Designing a minibinder against a bacterial acylphosphatase

This site poses a problem of mixed chemistry. Aromatic and aliphatic side chains lie among positive charges and glycine-rich loops with bare backbone, so a binder must cover greasy surface while satisfying the polar groups beside it. The starting design, a 94-residue minibinder, approaches with its fourth and fifth helices. All structures and outcomes here are computer predictions, not measurements.

Target sequence: MQIKDNEGGQGGLLKALHIKVAGRVQGVWFRAGTQKAAQDLDLAGWVRNMPDGAVEIHIQGEKTSVDRLLSWCYHGSCGARVDKVDFNETEVDPLLKGFSIRY

Starting binder: SREERIAKALRELIERVKRGEATPEDVVREIARILGLSEEEAMERYRRLAREHGKKFALLIFLDQVINKLEREGVSERILRLIHKVQEAVPNAN

Modelled complex:
Amino acid sequence: MQIKDNEGGQGGLLKALHIKVAGRVQGVWFRAGTQKAAQDLDLAGWVRNMPDGAVEIHIQGEKTSVDRLLSWCYHGSCGARVDKVDFNETEVDPLLKGFSIRY
Amino acid sequence: SREERIAKALRELIERVKRGEATPEDVVREIARILGLSEEEAMERYRRLAREHGKKFALLIFLDQVINKLEREGVSERILRLIHKVQEAVPNAN
């Protein structure tokens, strides 16, 4: 089902995902690439490197844009080799603004 | 202090990159100088990345590797964020 935008409305349905990306994904511009992709899609959230070598992402916003970011994660940045993408739906955090890298 | 000098130099580099006044090689050399790293080793790493991933992404990957290394060494978040701003100032690669 698609919710159409009108003069007083925002976008469509809101969605939030927690995503974990495994592979050769650290030290290959993955975090900054995620941030760029999220910004281009007007998504909020954050991305960080995990101690186990994975990249962890919280992404939220309009459903179609969230799904597009998830699709990007399967390919990643130019230098990345993505072996696995795990994700689950989670709650929108209304306090998050913009998309940041967490160190 | 040393951290304040590093921060100031990084802010100056950010502005040069935004103005298009620094080549990728300039950025690699300046990052090495500012952080006290071997300029020769940094340049060789950049050249290797360029051969492996193409010139468009080599600088971006180089900077991410610097950030990742310093992050593991416990360098302050302030310095890490300034290096990330250098990375953001690099013209977008697609």

Each mutant carries substitutions in the binder and is compared with the running best, initially the starting design.

1. Does E71L+H84Y improve predicted affinity? No, it drops sharply. Binder E71 forms a salt bridge with target R31 and lies against Y103, while binder H84 hydrogen-bonds to target Q35 and touches I101. The mutant has no reliable pose. Losing these polar partners may be the cause, but the two substitutions cannot be judged separately here.

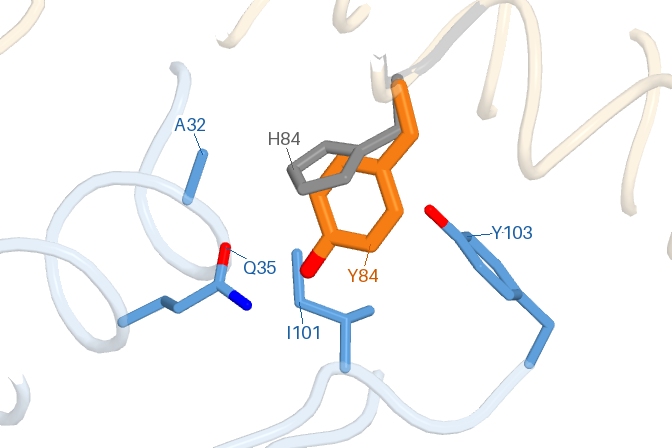
H84Y overlaid on the earlier pose, with the old side chain gray, the new one orange, and target A32, Q35, I101 and Y103 blue. These views use one predicted model apiece and draw its polar contacts as dashes; only those that persist from model to model count as bonds in the text.

2. Does F57M+P91L make the binder less effective in the model? No, far more effective. On helix 4, F57 touches target C78, whereas flexible methionine reaches W29 too. On helix 5, P91 has no steady contact, whereas leucine meets target W29 and K36. Better hydrophobic cover of the tryptophan is a plausible reason, though the credit is shared. This mutant becomes the running best.

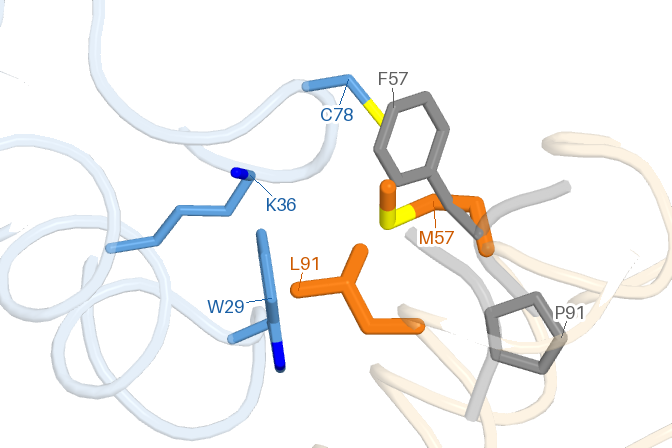
F57M+P91L with target W29, K36 and C78.

3. What is the prediction for N68D: tighter, looser or the same? Tighter. On helix 4, N68 hydrogen-bonds to target R31 and N49. Aspartate keeps the N49 bond, makes a salt bridge with R31 and adds a hydrogen bond to the G27 backbone. A negative charge at nearly unchanged size seems to suit this spot. N68D joins the running best.

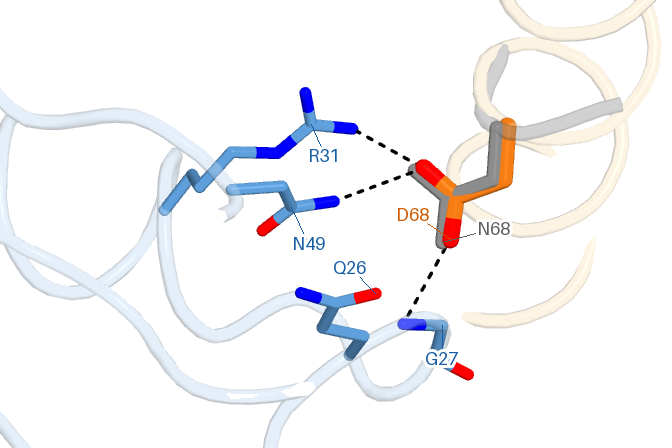
N68D with target Q26, G27, R31 and N49.

4. Is D68E+L80V expected to raise affinity? No, to lower it greatly. No credible pose emerges. Glutamate keeps the charge but may overshoot the aspartate's partners, while valine, on helix 5, may fall short of target Y103, which L80 touches. Either could be responsible.

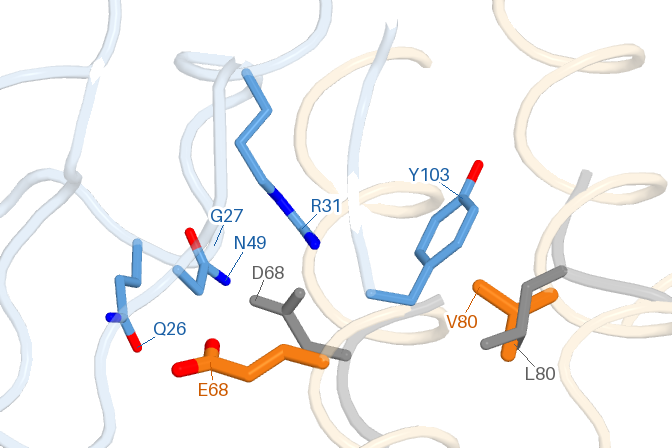
D68E+L80V with target G27, R31, N49 and Y103.

5. Does H84Y alone weaken predicted binding? Yes, greatly. In the running best, H84 rests against target A32 and I101 and hydrogen-bonds to Q35. With tyrosine, the model cannot place the binder reliably. The larger ring probably cannot reproduce histidine's combination of fit and hydrogen bonding.

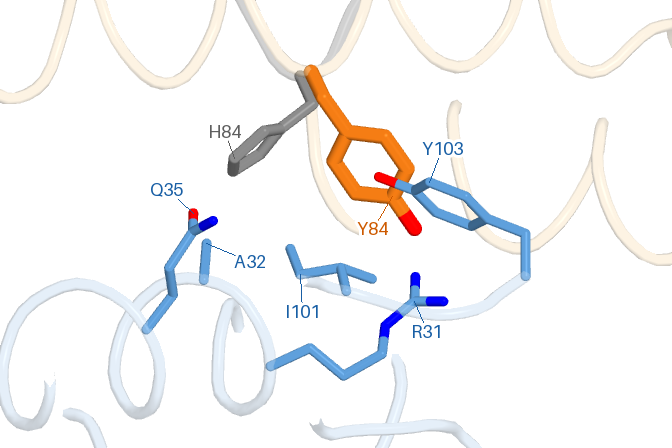
H84Y overlaid on the earlier pose, with target A32, Q35 and I101.

6. Tighter, looser or unchanged: how is D68Y predicted to bind? Much looser. The pose becomes uncertain. A bulky, neutral ring is presumably a poor replacement for a small carboxylate among target G27, R31 and N49.

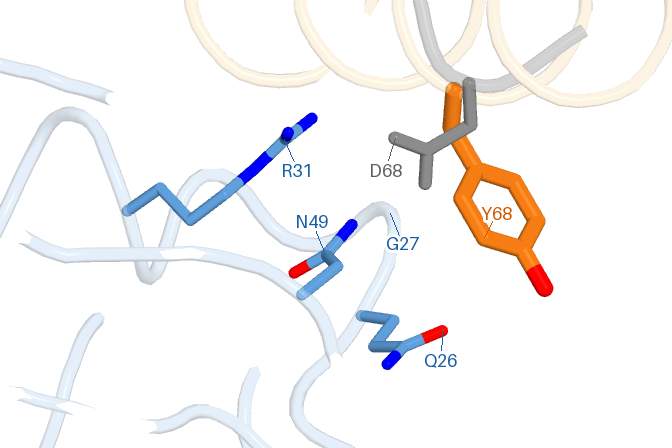
D68Y with target G27, R31 and N49.

7. Does computed affinity rise with E77S+L91G? No, it falls steeply. On helix 5, E77 leans on target Y103, and L91 on target W29 and K36. Neither replacement holds a steady contact, and binder R81 loses its hydrogen bond to the target's I101 backbone. Lost packing is a likely cause, and glycine may also loosen the helix.

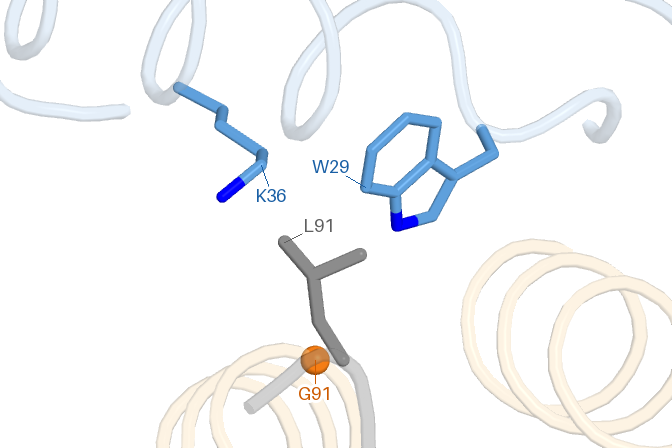
L91G with target W29 and K36.

8. Is the binder predicted to be less effective with M57A+D68N? Yes, much less. Alanine only grazes target W29 and C78. Asparagine hydrogen-bonds to target R31 and N49 but gives up the salt bridge and the G27 bond. Reversing the helpful N68D probably explains part of the loss, and thinner packing may add to it.

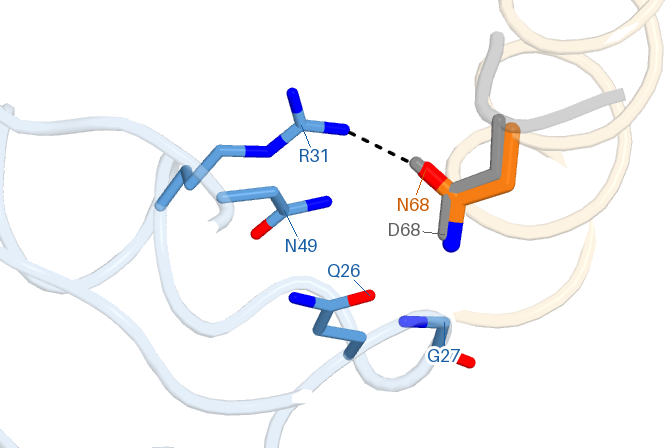
D68N with target G27, R31 and N49.

9. What is the model's verdict on I61Y? Much looser binding. On helix 4, I61 sits against target V28, a natural pairing of aliphatic side chains. Tyrosine yields no dependable pose, perhaps because its ring crowds that loop.

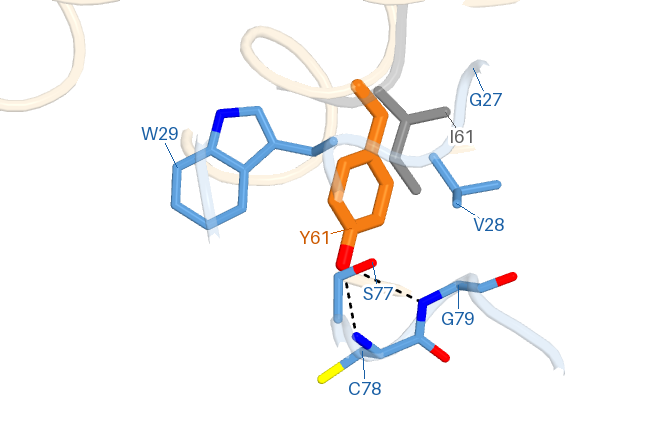
I61Y with target G27, V28, W29 and C78.

10. Does D68R improve modelled affinity? No, it drops sharply. A long, positive side chain replaces the partner of target R31, and no convincing pose remains. Charge repulsion and crowding are both plausible.

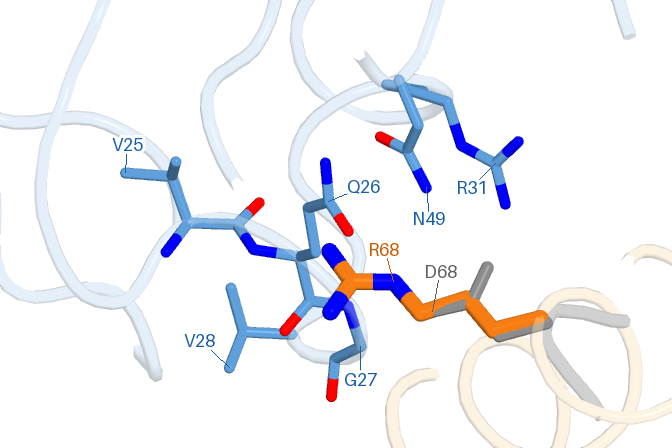
D68R overlaid on the earlier pose, with target G27, R31 and N49.

11. Does H84L impair predicted binding? Yes, severely. Leucine still touches target I101 but loses A32 and the hydrogen bond to Q35, and binder M57 slips off target W29. Together with H84Y, this suggests that the position needs histidine's particular shape and polarity.

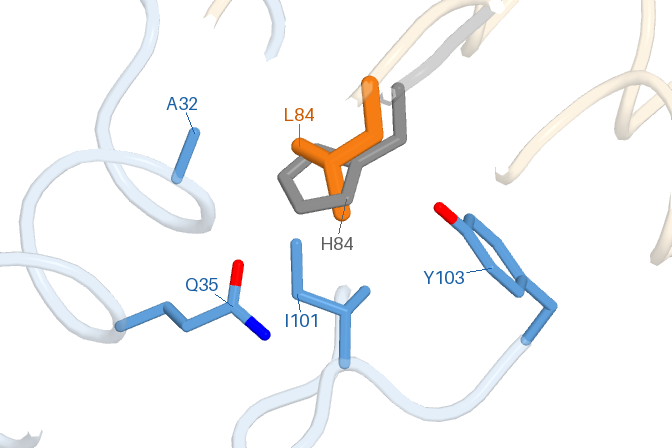
H84L with target A32, Q35 and I101.

12. Should I61V+R81A bind more tightly, more loosely or the same, by the model's reckoning? Far more loosely. There is no reliable pose. Valine shortens the side chain facing target V28. Alanine, on helix 5, removes an arginine that lies against target Y103 and hydrogen-bonds to the I101 backbone. Their separate costs are unknown.

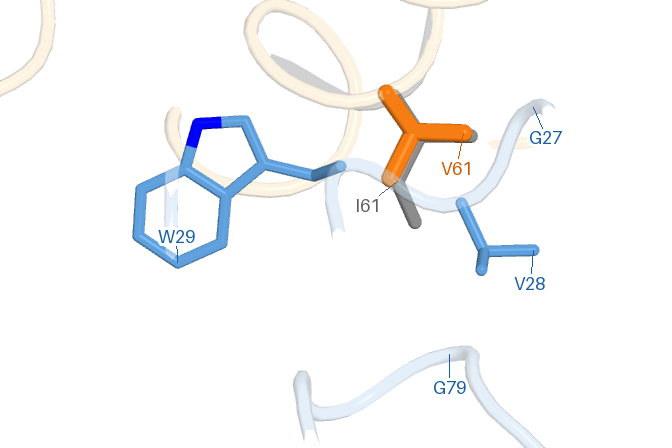
I61V with target G27, V28 and W29.

13. Is E71A predicted to increase affinity? No, to reduce it greatly. On helix 4, E71 pairs with target R31, whereas alanine makes no lasting contact. The salt bridge appears important even with binder D68 beside the same arginine.

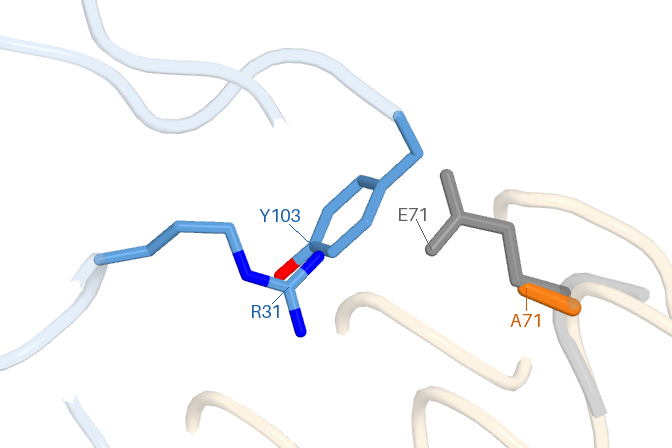
E71A with target R31 and Y103.

14. Does Q65S make the modelled binder less effective? No, more effective. On helix 4, Q65 rests on target G27 and hydrogen-bonds to its backbone, while serine scarcely reaches it. Binder D64 gains contact with target V28, D68 packs against target G27, and binder R72 hydrogen-bonds to target Q26. However, D64 and D68 lose their salt bridges to target R31, and D68 its G27 hydrogen bond. The smaller residue may let the helix settle differently, but the contacts do not clearly explain the gain. Q65S joins the running best.

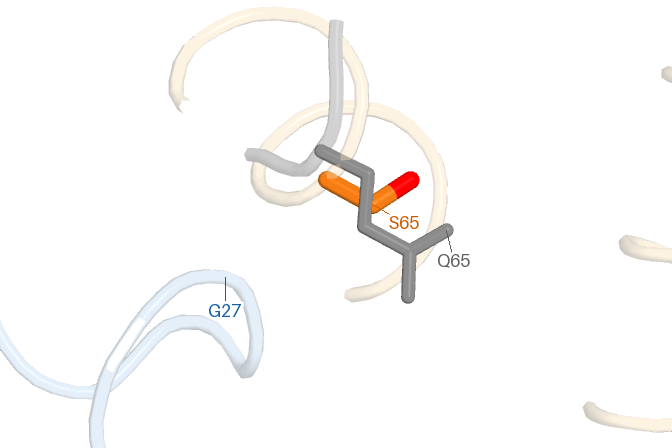
Q65S with target G27.

15. What is the forecast for L60I+L91F: tighter, looser or the same? Much looser. Isoleucine on helix 4 still touches target W29, and phenylalanine still touches W29 and K36. Binder M57 loses that tryptophan while Q87 gains it. Such modest changes do not readily explain the drop, though the shape of the packing may matter.

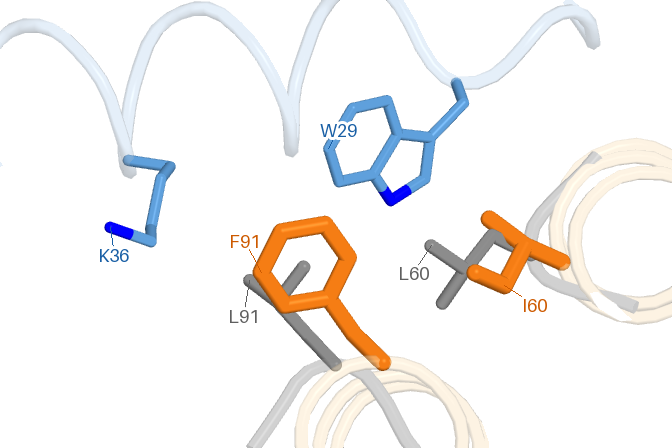
L60I+L91F with target W29 and K36.

16. Does E71A improve predicted affinity now that S65 is present? No, it falls steeply again. In the running best, E71 touches target Y103 and supplies the only salt bridge to R31. With alanine the pose becomes uncertain, consistent with a need for this charge pair.

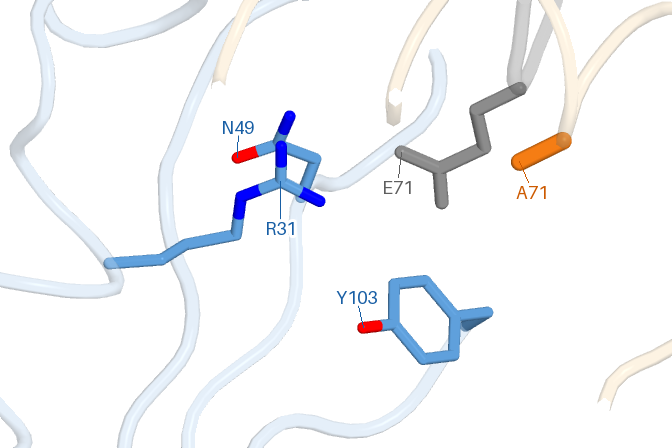
E71A with target R31, N49 and Y103.

17. Is S65Y+L80E expected to make the binder less effective? Yes, far less. The model finds no trustworthy pose. Tyrosine adds bulk beside target G27, and glutamate puts a charge where leucine meets target Y103. Either may be at fault.

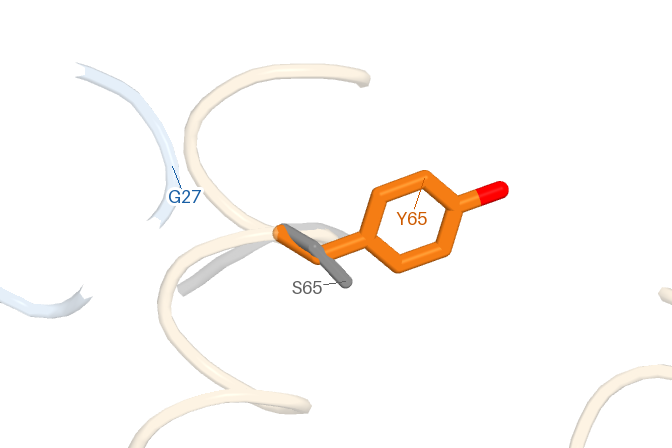
S65Y overlaid on the earlier pose, with target G27.

The best design overall carries F57M+Q65S+N68D+P91L. It has a confidently modelled interface and is predicted to bind far better than the start.

Final binder: SREERIAKALRELIERVKRGEATPEDVVREIARILGLSEEEAMERYRRLAREHGKKMALLIFLDSVIDKLEREGVSERILRLIHKVQEAVLNAN

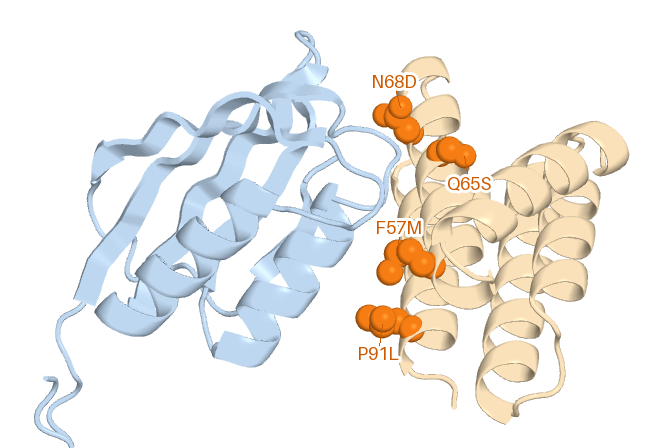
The final complex, with the target pale blue, the binder pale orange and side chains that differ from the start as orange spheres.

What does this target want from a binder? The predictions favor hydrophobic cover of target W29 by binder M57, L60 and L91, with I61 against target V28 and L80 against target Y103. Among polar positions, they favor glutamate at 71 for target R31, histidine at 84 for target Q35, a short acid at 68 near target N49, and a small serine at 65 beside target G27. Binder D64 hydrogen-bonds to the target's G27–W29 backbone, and binder R81 to that of I101, though D64 is never varied and R81 never alone.

The predictions argue against tyrosine at 61, 68 or 84, leucine at 84, arginine at 68 and removing the acid at 71. Shrinking 57 or 91 and reshaping the leucines at 60, 80 or 91 also fare badly, but only in paired substitutions, so those warnings are less certain.